Fitting a Minibinder to HypC/HupF

Our target is HypC/HupF from Eggerthellaceae, a small chaperone that helps assemble hydrogenases. The site spans its N-terminal end, several strands and loops, and a helical stretch near its C-terminus. Our binder, 89 residues long, meets it with its first and third helices.

The target sequence: MCLAIPARITEFKEGNIATVDILGVTRQISVDLTPQAMLDDYVLVHAGFAIEVVSQEDAQATLDLIDQIPELVDDME

The starting binder: SEALREFLFRLKIMMEKFEAKMLELLSDPEGAKEIAREILRMAEEEVRMMRRFVREHVSPEDFIIHFLYRNFLRADRIFKRKLRKEYLQ

Backbone model:
Amino acid sequence: MCLAIPARITEFKEGNIATVDILGVTRQISVDLTPQAMLDDYVLVHAGFAIEVVSQEDAQATLDLIDQIPELVDDME
Amino acid sequence: SEALREFLFRLKIMMEKFEAKMLELLSDPEGAKEIAREILRMAEEEVRMMRRFVREHVSPEDFIIHFLYRNFLRADRIFKRKLRKEYLQ
């Protein structure tokens, strides 16, 4: 989805599908491209796939910046 | 900003389209190569459409949009490389 927004993995399902939380919005993604991803990891999401695992520090820095962009939060729903 | 809202709306629509295609890919191992090729074609078109939007509607001073756009392009490159490796190699 949006690449500036870290998504937190909240659940793994069968078939390498994970549920993520993106600013309070729940989405399903594939983790086929990031087999090392684990529960509560932050991932960058693109085209329905997790493409990169990012550190919690980097994720939090990005989320803090996003809090300054109300349009992004409103439009995610 | 109106340009920011439109940029984010386009990303949302793109994500919904790709999520549907991702689920199609995961549900059909026998057709996975062809579906992956379709996803790559879709990704190329989305980059072209987003580049045109940014060129035509986004001021150079829209730092937030340009930051998001650069991250979109980076993720597109990573995605295409990994998708080819996983499904087409």

Every structure and outcome here is computed from a predicted interface, and none is measured. Each mutant is built on the best binder so far, the working design, and compared with it. Mutations always refer to the binder.

We begin with N71→M, and predicted binding is improved. The asparagine, in the third helix, has no steady partner, while methionine grazes the target's L3, A4 and T62. Binder L68 and A75 also gain packing, though M22 and L83 lose some. A flexible, nonpolar side chain probably suits this largely hydrophobic patch. This becomes the working design.

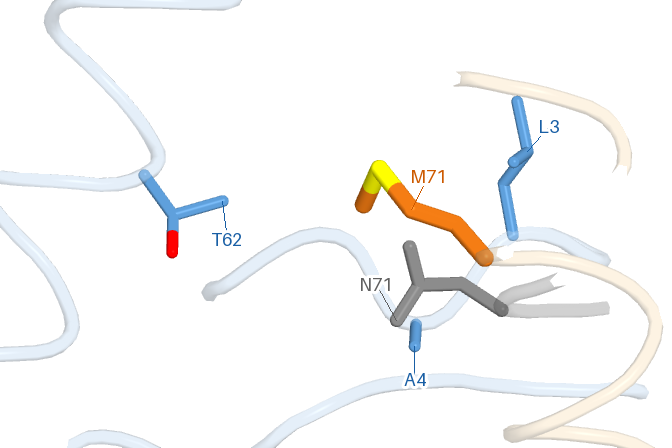
N71→M, with the old side chain in gray, the new one in orange, and target L3, A4 and T62 in blue. The close-ups each come from a single predicted structure, whose polar contacts are dashed; the text counts only contacts that most of the models share.

Further along that helix, F79→L is expected to be a much weaker binder. Phenylalanine lies against the target's L33, H46, A47, F49 and I51, and leucine lets go of L33 and A47. Binder L83 picks up L33, but the smaller side chain apparently cannot fill this hollow. F79 stays.

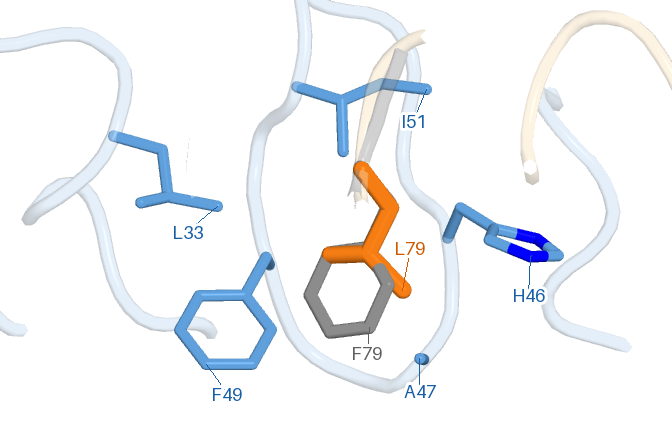
F79→L with target L33, H46, A47, F49 and I51.

In the first helix, M22→Y scores below the working design. Methionine rests on the target's S30, G48 and F49. Tyrosine trades G48 for I17 and hydrogen-bonds to S30, while binder L26 loses its hold on I17. The rigid ring may crowd its neighbor, so we keep methionine.

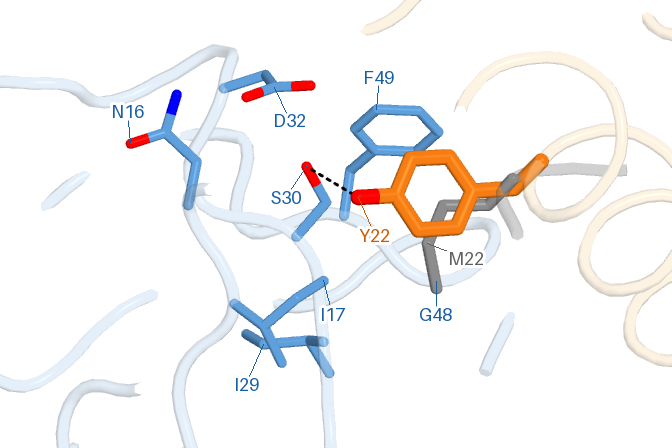
M22→Y with target I17, S30, G48 and F49.

With K12→R, predicted binding is unchanged. Lysine only brushes the target's D75, and arginine forms a salt bridge with it. Such a pair may gain little over contact with water, and we do not carry it forward.

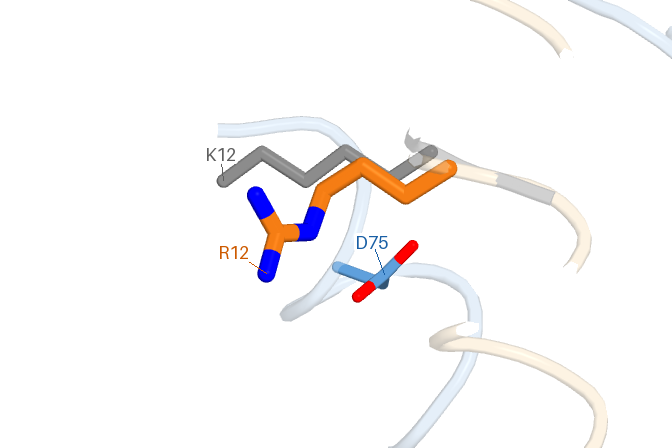
K12→R with target D75.

Now take S1→H/L11→V/L25→M/A75→W, which is far less likely to bind, by the model. Histidine hydrogen-bonds to the target's E71, valine adds target M1 to its L3 contact, and position 25 still skims target F49. Alanine 75 sits against the target's A4 and H46, and tryptophan extends to L44 and I51, while binder I64 and L68 lose target I69. Crowding is plausible, but this discarded mutant cannot isolate the cause.

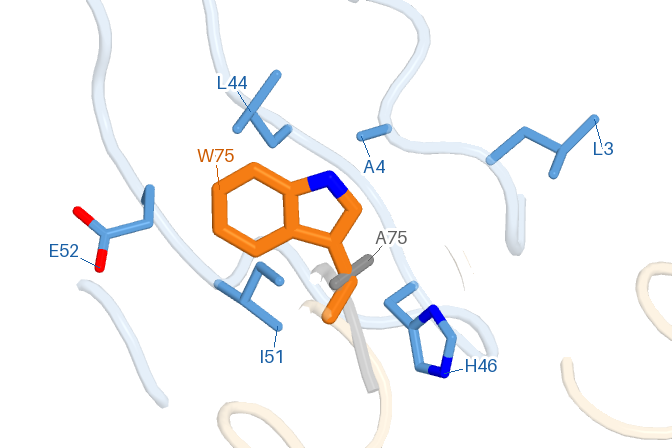
A75→W with target A4, L44, H46 and I51.

On its own, A75→F scores far below the working design. The ring reaches the same target residues as tryptophan, and binder M14, I64 and F67 lose target C2, I69 and L65, respectively. I infer that bulk here disturbs the fit elsewhere. Alanine stays.

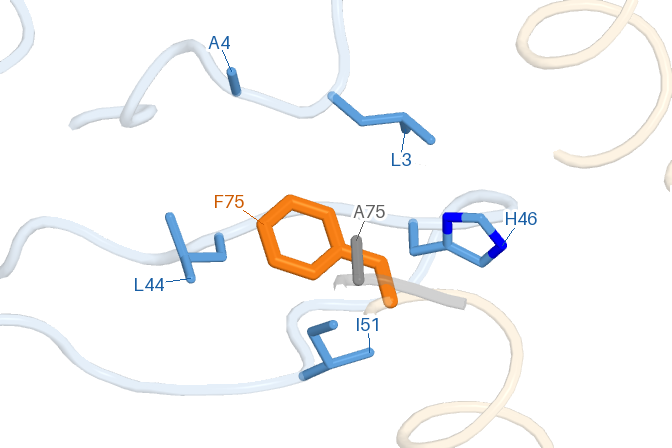
A75→F with target A4, L44, H46 and I51.

Near the binder's C-terminus, E86→L leaves predicted binding about the same. Glutamate leans on the target's L33, and leucine touches D32 as well. This edge seems indifferent to a greasier residue, and we keep glutamate.

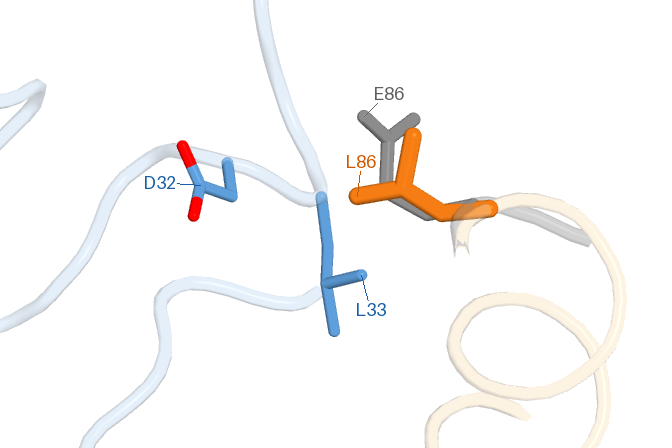
E86→L with target D32 and L33.

The combination F9→N/M15→Q/R74→Q/I78→L scores level with the working design. Position 9 loses a faint contact with the target's D75, and position 74 its salt bridge to target E52. Glutamine 15 still meets target M1, and leucine 78 still meets I51 and E52. The bridge looks dispensable in this company, but we adopt nothing.

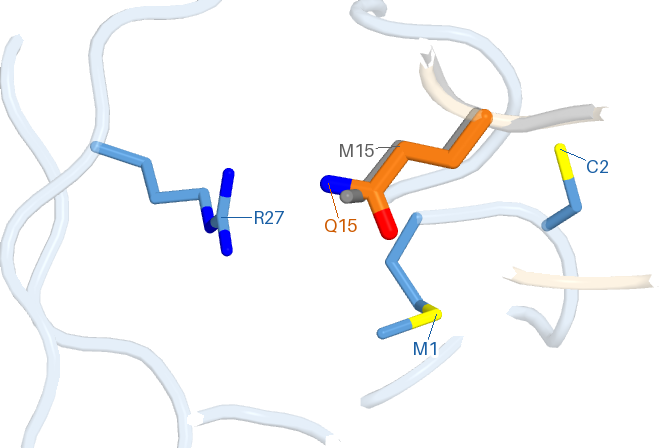
M15→Q with target M1, C2 and R27.

For L8→F/F18→N/F72→V/K82→D, predicted binding is sharply reduced, and the model cannot place the binder with confidence. In the working design, L8 touches the target's E71 and L72, F18 its A47, and F72 its H46. K82 lies on target L33 and hydrogen-bonds to the I51 backbone. Losing aromatic packing or putting an acid near target E52 could hurt, but we cannot apportion blame. We set this mutant aside.

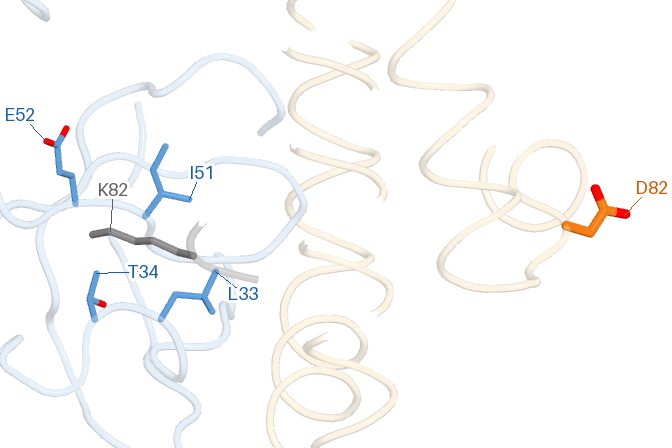
K82→D laid onto the working design's pose, with target L33, T34, I51 and E52.

Back in the third helix, A75→E is expected to be a weaker binder. Beyond alanine's reach, glutamate touches the target's L3 and I51, and it hydrogen-bonds to H46 and the A4 backbone. Yet binder M14, F67 and L68 lose packing. Again a larger side chain seems to unsettle the fit, perhaps with a cost for burying charge, so alanine remains.

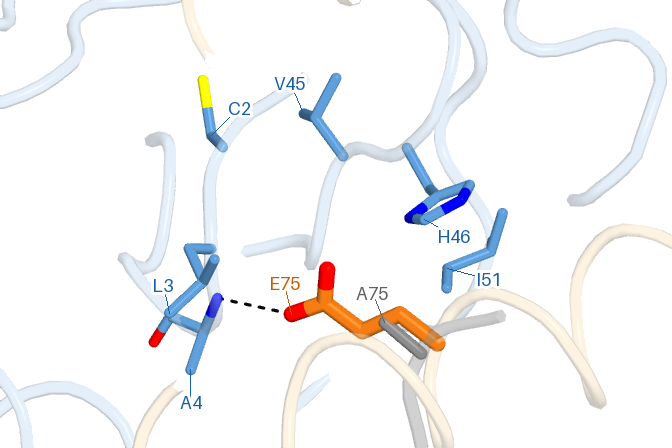
A75→E with target L3, A4, H46 and I51.

L4→I/E19→T/F67→W/L83→V makes no real difference to predicted binding. Isoleucine keeps the target's E71, and tryptophan adds target I69 to the L65 contact. Threonine 19 and valine 83 retain only part of their predecessors' faint contacts, with target G48 and L33, respectively. Small gains and losses may cancel, and the working design stands.

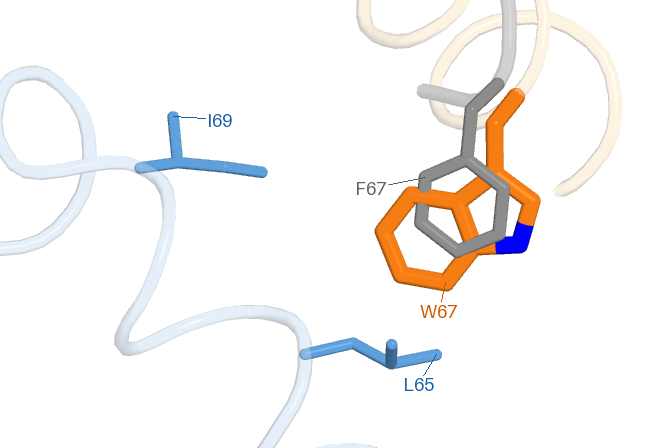
F67→W with target L65 and I69.

Next comes L11→V/E19→R/A75→F/Y87→M, and it is much less likely to bind, by the model. Valine keeps the target's L3, arginine shifts its glancing contacts to target Q28 and A47, and methionine gives up tyrosine's hydrogen bond to target D32. Phenylalanine again reaches target L44 and I51, and binder M14 again loses C2. A75→F alone causes a large drop, so it could account for this one. We keep none of them.

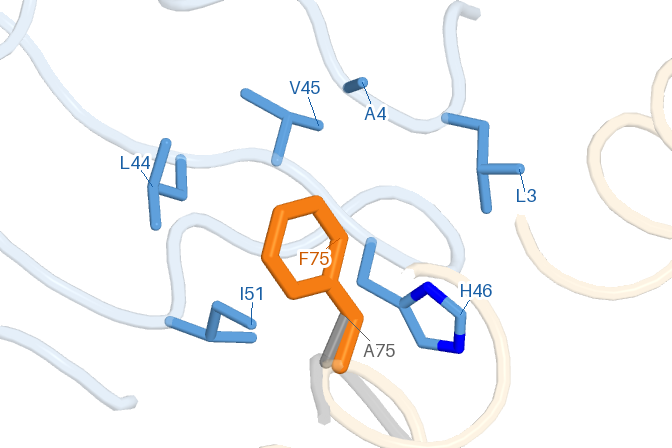
A75→F with target A4, L44, H46 and I51.

With L83→F, predicted binding holds steady. Leucine skims the target's L33 and F49, whereas phenylalanine settles on F49. Polar contacts appear along the binder's first helix, but its M14, F67 and L68 lose packing. The exchange looks even, and leucine stays.

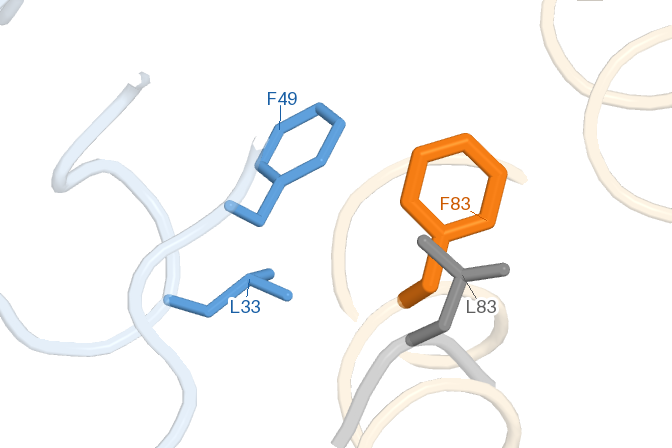
L83→F with target L33 and F49.

M15→Y scores about the same as the working design. Methionine touches the target's M1, and tyrosine spreads onto C2, A47 and G48 too. The contacts do not explain why that earns nothing. We leave it behind.

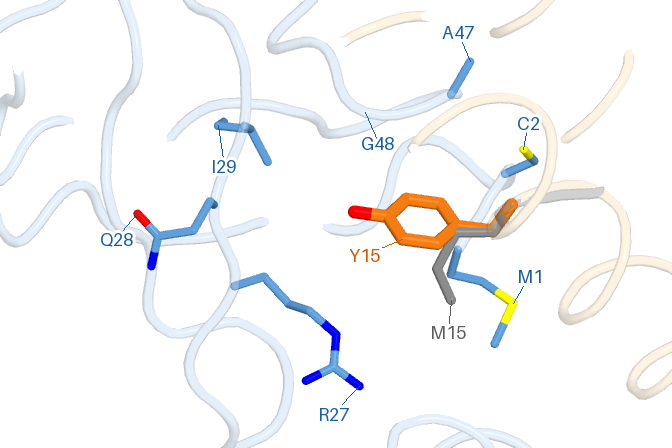
M15→Y with target M1, C2, A47 and G48.

Now consider L8→V/K12→R/M15→Q/L26→A, which is expected to be a stronger binder. Valine keeps the target's E71 and L72 and adds D75, with which arginine forms a salt bridge. Glutamine holds target M1, and alanine keeps target I17 but releases S30. Binder M22 trades target G48 for I29, and L83 regains F49. Smaller residues at 8 and 26 may let the helix seat better, but neither is tested alone. K12→R was neutral by itself, and M15→Q was part of a neutral set, so credit goes to the combination. This is our new working design.

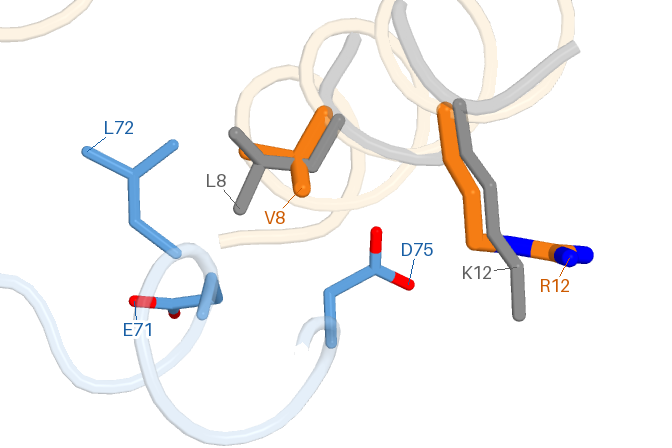
L8→V and K12→R with target E71, L72 and D75.

On that background, E19→Y leaves predicted binding unchanged. Glutamate now has a salt bridge to the target's R27, which tyrosine replaces with packing on R27, I29 and G48. Binder R12 gains backbone hydrogen bonds, while V8 loses target D75. Either chemistry seems to serve, and we retain glutamate.

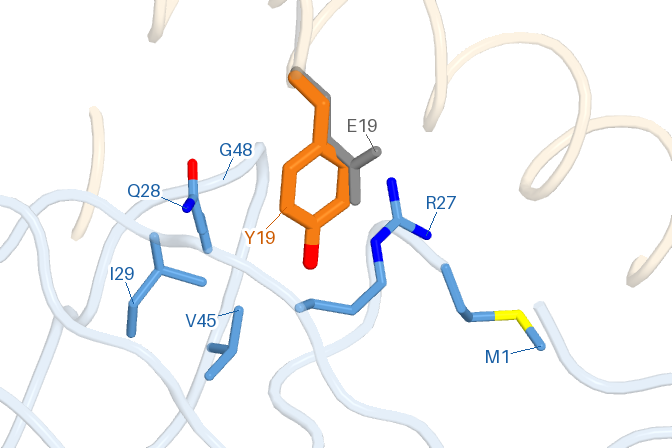
E19→Y with target R27, I29 and G48.

K82→R is about as likely to bind, by the model. Both side chains lie on the target's L33 and hydrogen-bond to its I51 backbone. Arginine also packs against I51, while binder I78 loses target E52. A long, basic donor probably does the job either way. Lysine stays.

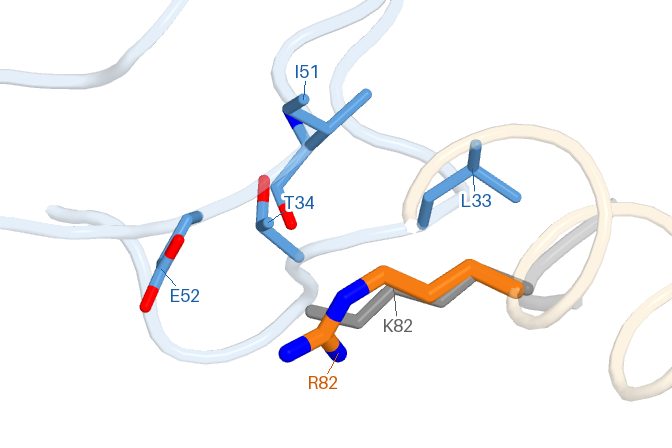
K82→R with target L33 and I51.

Reversing a charge with E86→K brings no clear change in predicted binding. Lysine keeps the target's L33 and adds D32, as leucine did, without forming a salt bridge. Charge seems to matter little here, and glutamate remains.

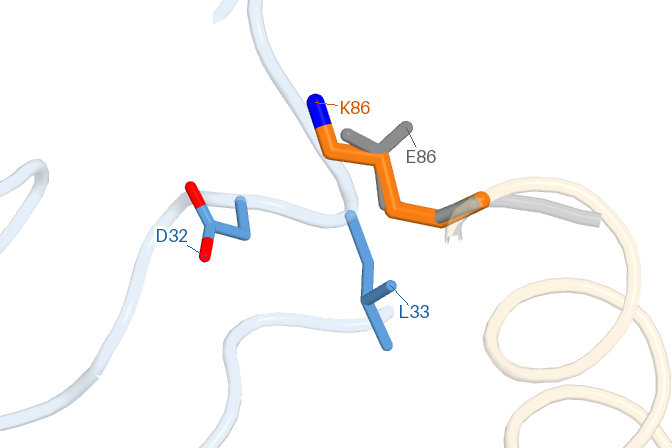
E86→K with target D32 and L33.

I78→L scores on a par with the working design. Both isomers rest on the target's I51 and E52. Binder K82 gains packing on I51, and L25 loses target F49. Branching appears unimportant here, and we keep isoleucine.

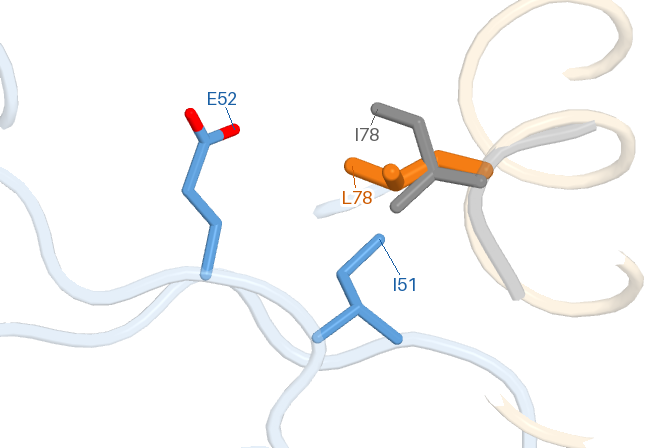
I78→L with target I51 and E52.

The best design overall is therefore L8→V/K12→R/M15→Q/L26→A/N71→M. It scores above the start, with a confidently predicted interface.

Its sequence: SEALREFVFRLRIMQEKFEAKMLELASDPEGAKEIAREILRMAEEEVRMMRRFVREHVSPEDFIIHFLYRMFLRADRIFKRKLRKEYLQ

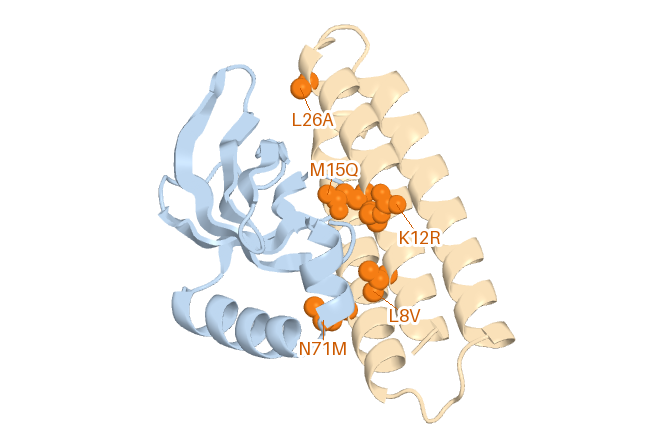
The final complex, with the target in pale blue, the binder in pale orange, and side chains that differ from the start as orange spheres.

So what does this target want? The predictions favor a hydrophobic center: phenylalanine at binder position 79 against the target's H46, F49 and I51, flexible methionines at 22 and 71, and a small alanine at 75 facing target A4 and H46. Along the first helix, they favor V8, R12, Q15 and A26 as a set, with V8 and R12 facing target D75. Binder F18, F72 and a basic residue at 82 are prudent to keep, though their separate contributions are unresolved. Positions 15, 19, 78, 83 and 86 tolerate the single swaps tried.

The predictions argue against shrinking 79 to leucine, putting tyrosine at 22, or enlarging 75. An added hydrogen bond or salt bridge does not by itself improve predicted binding, so judge each side chain by how the whole interface fits around it.